# Interface swaps in a nanobody designed against an HPr family phosphocarrier protein

The target was an HPr family phosphocarrier protein from Alicyclobacillaceae.

Target sequence: MVQQSVKIALVRGLAARPAAEFVKMASSFESRVRIGRNGQWVDAKSILGVMSMALSQGDEIIVQADGADEDVALASLVKFLSAPGL

Starting nanobody, numbered sequentially rather than by an antibody scheme: QVQLVESGGALVQPGGSLRLSCAASGFTVRDAYMRWYRQAPGKEREWVAGIAFLGDITSYEDSVEGRFTISRDDARNTVYLQMNSLKPEDTAVYYCAAIDEDDYGGMQDYWGQGTQVTVSS

The two are predicted to dock like this:
Amino acid sequence: MVQQSVKIALVRGLAARPAAEFVKMASSFESRVRIGRNGQWVDAKSILGVMSMALSQGDEIIVQADGADEDVALASLVKFLSAPGL
Amino acid sequence: QVQLVESGGALVQPGGSLRLSCAASGFTVRDAYMRWYRQAPGKEREWVAGIAFLGDITSYEDSVEGRFTISRDDARNTVYLQMNSLKPEDTAVYYCAAIDEDDYGGMQDYWGQGTQVTVSS
Repeated sequence: MVQQSVKIALVRGLAARPAAEFVKMASSFESRVRIGRNGQWVDAKSILGVMSMALSQGDEIIVQADGADEDVALASLVKFLSAPGL
Repeated sequence: QVQLVESGGALVQPGGSLRLSCAASGFTVRDAYMRWYRQAPGKEREWVAGIAFLGDITSYEDSVEGRFTISRDDARNTVYLQMNSLKPEDTAVYYCAAIDEDDYGGMQDYWGQGTQVTVSS
């Protein structure tokens, strides 16, 4: 299992459209992927879970990946969240 | 338009080696999450290996780790899967896949048509 803190750079945060794209990317990985803030964790492959966190630009979260592709999953998702995005 | 074309699949004896190629057009492989999947007859498709964009981080499914190597040639815009010590259970159609951002900011999941690998004595 690996994890990393990331400050969301996405201009619109993880609103509906960026959340859908984030979930699509997360779902491409074999690892279990979660995102966490303030001790609250959600499945990164769940659109309902991700949207429930109501994440905005500048929010700091933890990305966690556990599985055979965990290093690739973590690197890819951190890059997605670190770009100004949609 | 995006295209992925796999090649290099062949019939090979157990213990043999093959290198698969995935030639990409319409996007830059260095900027994408590139991966290989395989599907044996009557089975679900399974992930084999992946290479993260930037920094060359790679990961492998447990049964192929130490035998298979994923690599990327940025100049040729091509991803490879070097397969060594092949076993009959490696027999499958191998698919190259990419997830990458399109011109409109959406993440797109692209797939090739596959190349057949058969390991049989």

All structures were computed, and every binding effect is a prediction, not a measurement.

## CDR2 at the target's A68–V72 segment

In the first trial, the S59N variant was predicted to perform far better against the target than the starting design. Serine at this CDR2 position had rested against target D69. Asparagine also reached target A68, D71 and V72, hydrogen bonding to the backbone of D71 and V72 and making a further hydrogen bond to D71. Its amide, both donor and acceptor, probably suited this junction of loop and helix. S59N was carried into the working design.

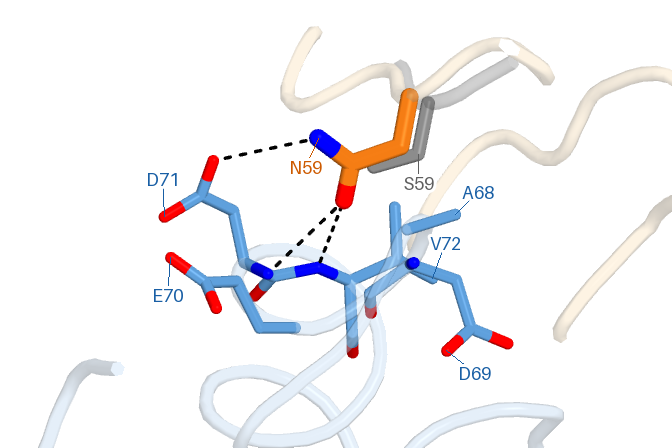
S59N beside target A68–V72, with the old side chain in gray, the new one in orange and target residues in blue. Here and below, any dashes link polar atoms that lie close in one sampled model; the discussion ignores those that don't recur across predictions.

## CDR3 at the target's K24–S28 helix

For I99E, predicted affinity was sharply down. The CDR3 isoleucine had lain against target M25 and S28, whereas the glutamate variant could not be placed reliably. Burying a charge beside methionine may have been too costly.

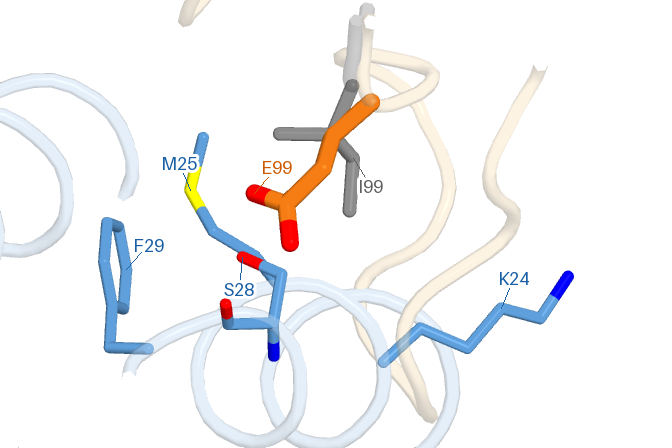
I99E laid onto the earlier pose, near target K24, M25, S28 and F29.

I99F likely disfavored complex formation. Phenylalanine kept the contacts with target M25 and S28 and added K24, but binder M107 lost its packing against target E21 and M25. The larger ring appeared to gain contact at a neighbor's expense, and isoleucine stayed.

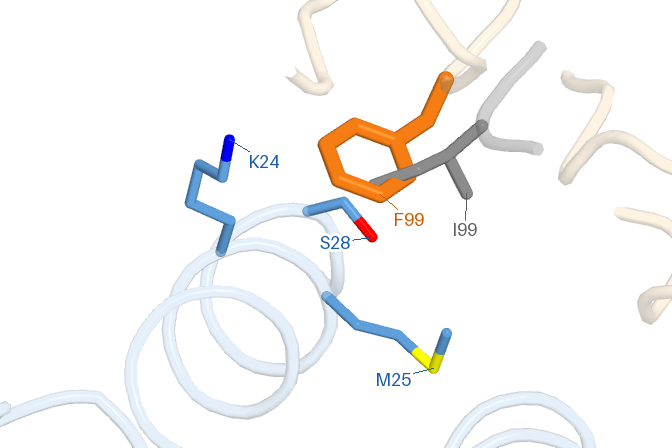
I99F with target K24, M25 and S28.

## The loops around target V72

Y33W seemed to hurt modeled binding severely. The CDR1 tyrosine had sat against target F29 and V72, and with tryptophan no dependable pose emerged. The bulkier indole may not have fitted this hydrophobic patch.

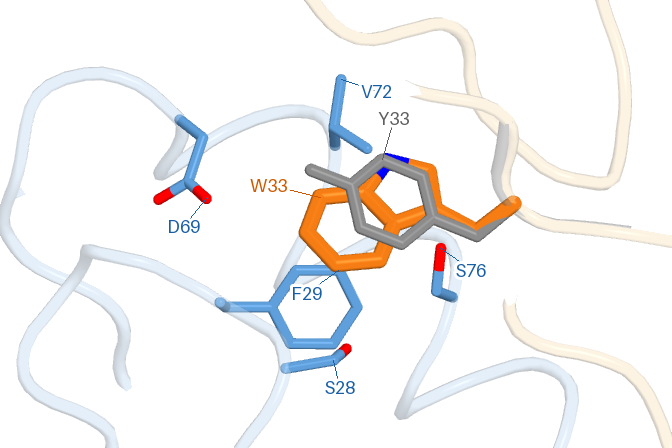
Y33W laid onto the earlier pose, near target F29, V72 and their neighbors.

The A52M variant was predicted to perform far worse than the working design. Alanine in CDR2 had touched target V72, while methionine left the binding orientation uncertain. The gap at V72 probably had room for a methyl group but not a long side chain.

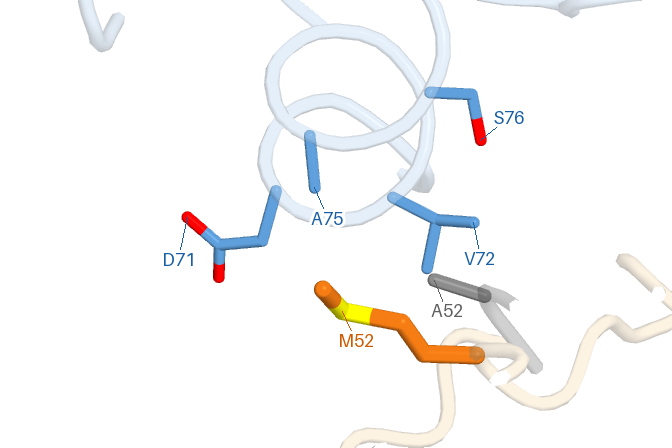
A52M with target D71, V72, A75 and S76.

With N59G, computed affinity fell steeply. Glycine gave up the asparagine's hydrogen bonds and only grazed target V72. The binder shifted, separating its W47, A52 and F53 from target E30, V72 and K79, respectively. New contacts from binder Y33 to target D69, including a hydrogen bond, and from binder L54 to target M25 did not compensate. N59 thus appeared to anchor the pose and was retained.

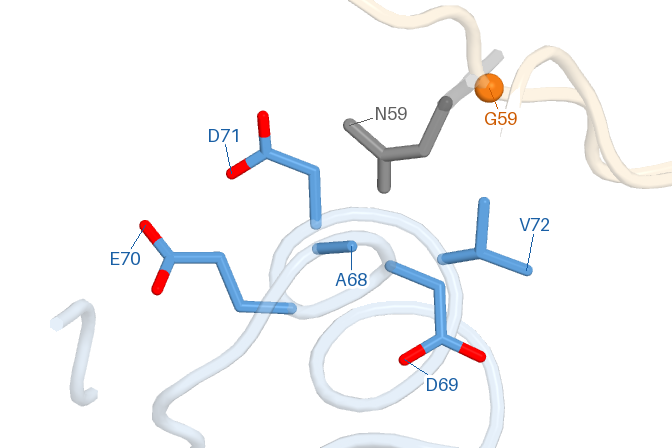
N59G beside target A68–V72.

Y33D/Y104S was expected to disfavor complex formation strongly. Binder Y33 had covered target F29 and V72, and Y104 in CDR3 had made a backbone hydrogen bond to target R17. The variant gave no trustworthy pose. Aspartate seemed a poor match for a hydrophobic patch, although the trial did not separate the two swaps.

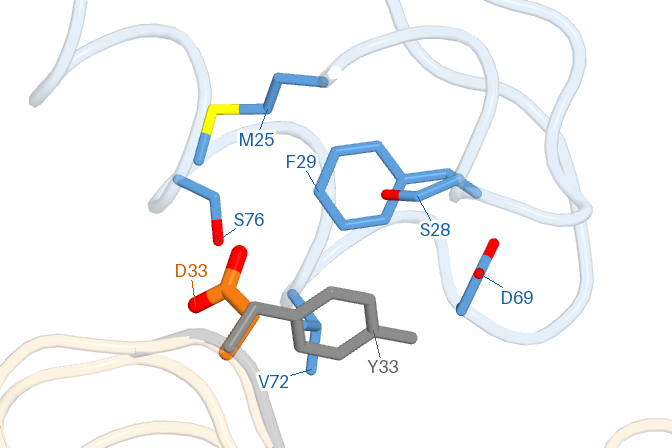
Y33D laid onto the earlier pose, near target F29, D69, V72 and their neighbors.

## Loop contacts with the target's helices and F29

L54G/G106E seemed to help predicted binding. In CDR2, glycine gave up most of leucine's contact with target K79. In CDR3, glutamate settled against target E21, where glycine had only brushed R17 and E21, and binder M107 lost its backbone hydrogen bond to target K24. These contacts did not readily explain the gain, and neither swap could be credited alone. Both entered the working design.

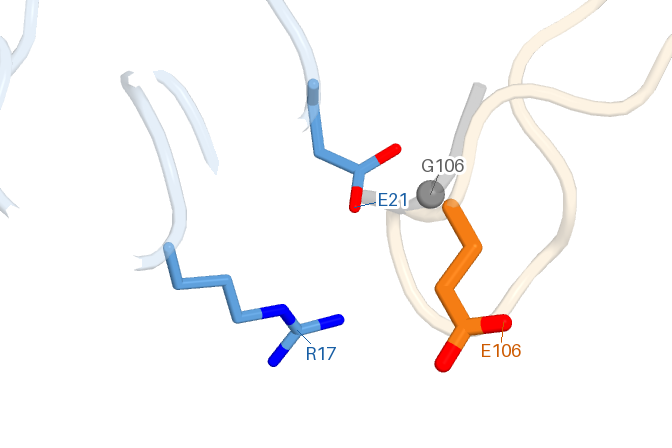
G106E with target R17 and E21.

The Y33F/F53P variant performed far worse in the predictions than the updated working design. Binder Y33 had contacted target F29 and V72, and F53 in CDR2 had met target M25, S76 and K79. No reliable arrangement was found after the swaps. Loss of the tyrosine hydroxyl, proline's constraint on the loop, or both could have been responsible.

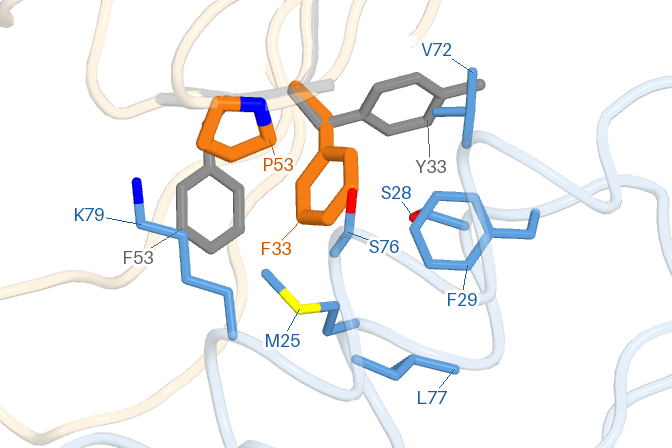
Y33F/F53P laid onto the earlier pose, near target residues including M25, F29, V72, S76 and K79.

For Y33I/D103F, predicted affinity was again far down. Isoleucine left target F29 and V72 and merely skimmed S27 in a shifted pose, which lacked the hydrogen bond from binder Y37 to target E30. CDR3 position 103 had no stable target contact before or after. The missing ring at position 33 was therefore the likelier cause, though it was not tested alone.

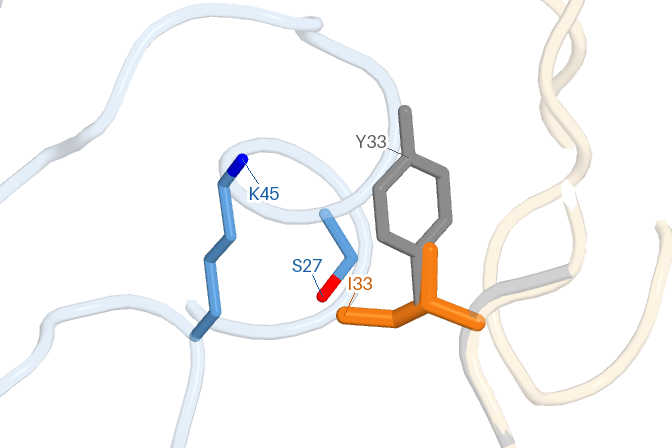
Y33I near target S27 and K45, with the old binder laid onto the new pose.

E106I/M107L likely made complex formation less favorable. At CDR3 position 106, packing against target E21 gave way to glancing contacts with R17, E21 and K24. Leucine at 107 kept the backbone hydrogen bond to target E21 and added one to K24, but no longer packed against E21 or F80. Reduced packing at either position could have contributed, and neither swap was kept.

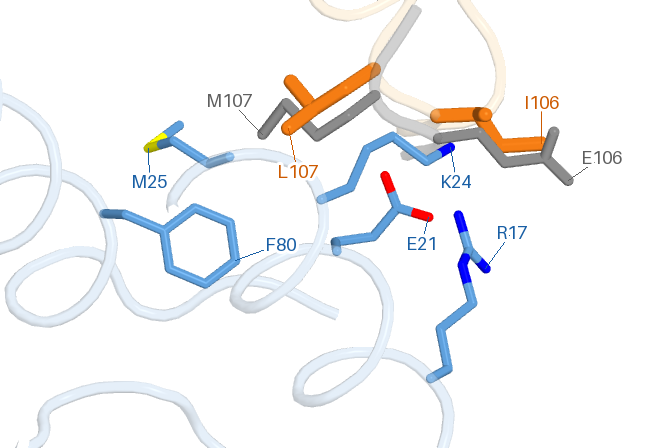
E106I/M107L with target R17, E21, K24, M25 and F80.

F53E appeared to help modeled binding. Phenylalanine had lain against target M25, S76 and K79. Glutamate let go of M25, kept the other two and hydrogen bonded to S76, while binder Y37 lost its hydrogen bond to target E30. A carboxylate plausibly suited the serine hydroxyl and nearby positive lysine, although no salt bridge was modeled. F53E joined the working design.

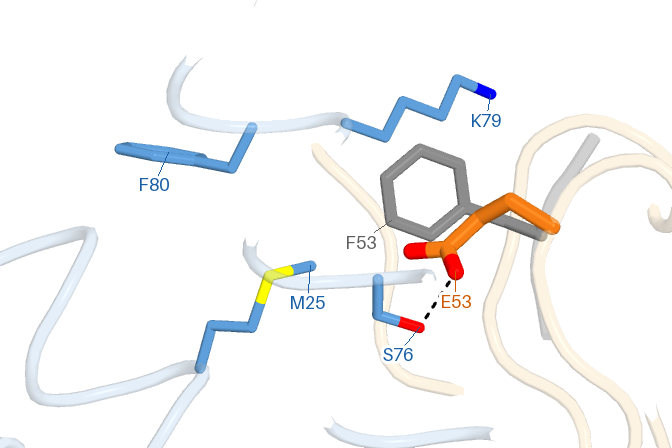
F53E with target M25, S76, K79 and F80.

## CDR3 along the target's E21–S28 helix

The I99V variant was predicted to bind less well than this working design. Both side chains touched target S28. Elsewhere, binder E53 lost its packing against target K79, while binder Y33 and Y37 gained hydrogen bonds to target D69 and E30, respectively. Together with the glutamate and phenylalanine trials, this suggested that position 99 needed a nonpolar side chain of about isoleucine's size.

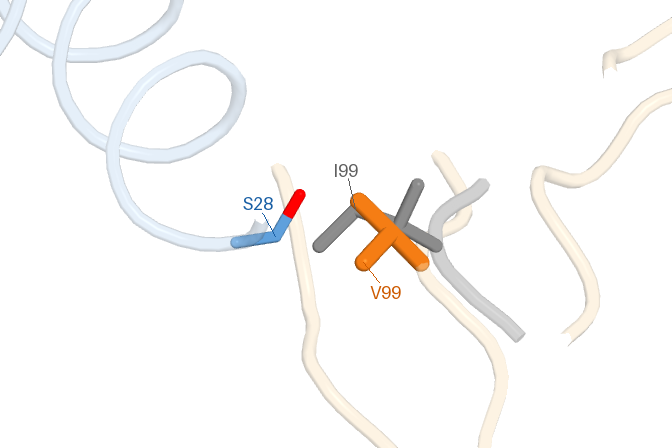
I99V with target S28.

For M107L alone, computed affinity was down. Leucine preserved methionine's contacts with target E21, K24 and M25 and added a backbone hydrogen bond to K24, but binder E106 came away from target E21. The flexible, unbranched methionine may have fitted the helix surface better than a branched side chain.

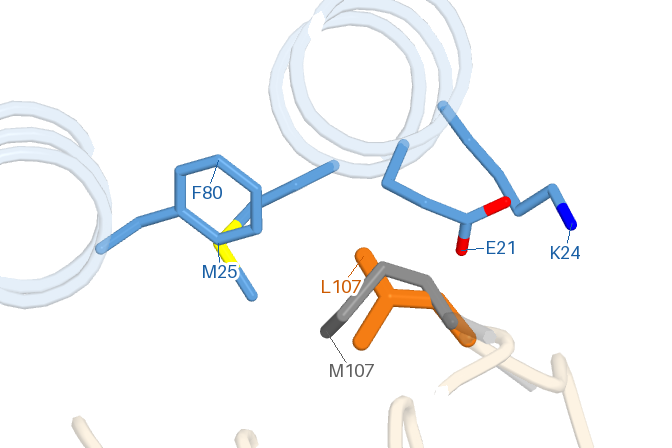
M107L with target E21, K24, M25 and F80.

M107P was expected to disfavor complex formation heavily. Proline still lay against target E21, K24 and M25, but the backbone hydrogen bond to E21 was replaced by one to K24. Binder Y37 also regained its bond to target E30. Proline has no backbone NH to donate and stiffens a loop, which could explain why its penalty exceeded leucine's. Methionine stayed.

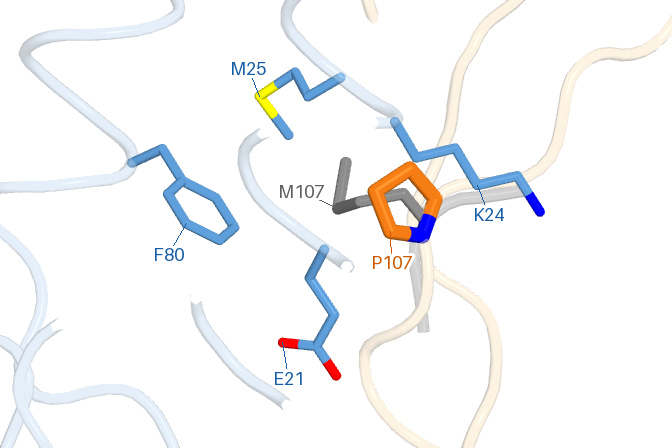
M107P with target E21, K24, M25 and F80.

## CDR2 beside target V72

I51V seemed not to matter for predicted binding. Both residues at this CDR2 position made only marginal contact with target V72, so removing a methyl group probably changed little at the interface. The working design kept isoleucine.

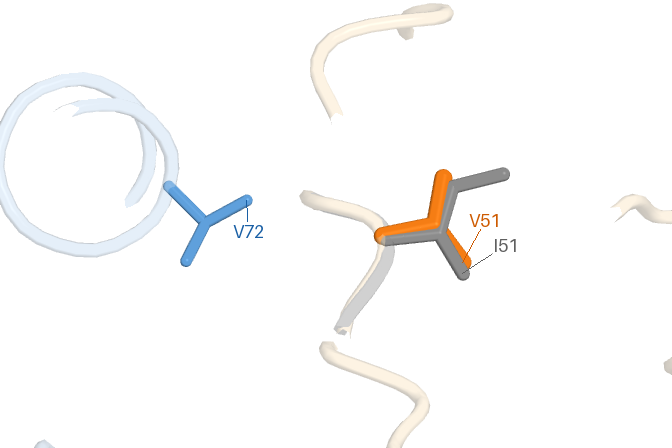
I51V with target V72.

## The whole interface

The best design overall carried F53E/L54G/S59N/G106E. It was predicted to bind far better than the starting nanobody, and its interface was modeled with confidence.

Final sequence: QVQLVESGGALVQPGGSLRLSCAASGFTVRDAYMRWYRQAPGKEREWVAGIAEGGDITNYEDSVEGRFTISRDDARNTVYLQMNSLKPEDTAVYYCAAIDEDDYGEMQDYWGQGTQVTVSS

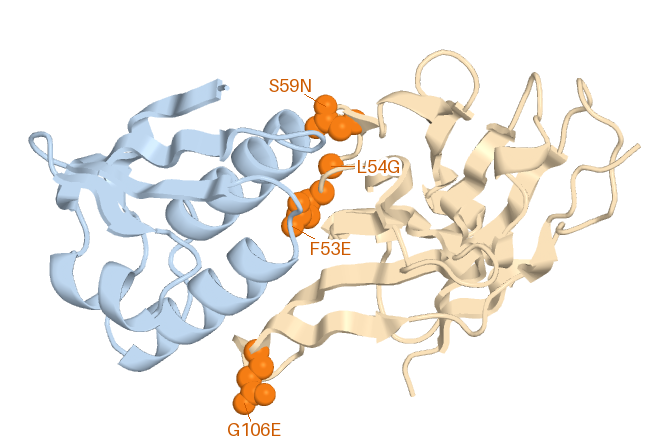
The final complex, with the target in pale blue, the binder in pale orange and side chains that differ from the start as orange spheres.

The predictions favored a binder with well-placed polar groups in CDR2: asparagine at 59 to hydrogen bond with the backbone of target D71 and V72, and glutamate at 53 facing target S76 and K79. They also favored tyrosine at 33 over target F29 and V72, and a small alanine at 52 against V72. Binder W47 and I57 lined the same region but were never varied.

In CDR3, the preferred residues were isoleucine at 99 against target S28 and methionine at 107 across target E21, K24 and M25, with its backbone free to bond to E21. Binder G54 and E106 were favored as a pair. The predictions argued against glycine at 59, added bulk at 33 or 52, an acidic, larger or smaller residue at 99, and leucine or especially proline at 107.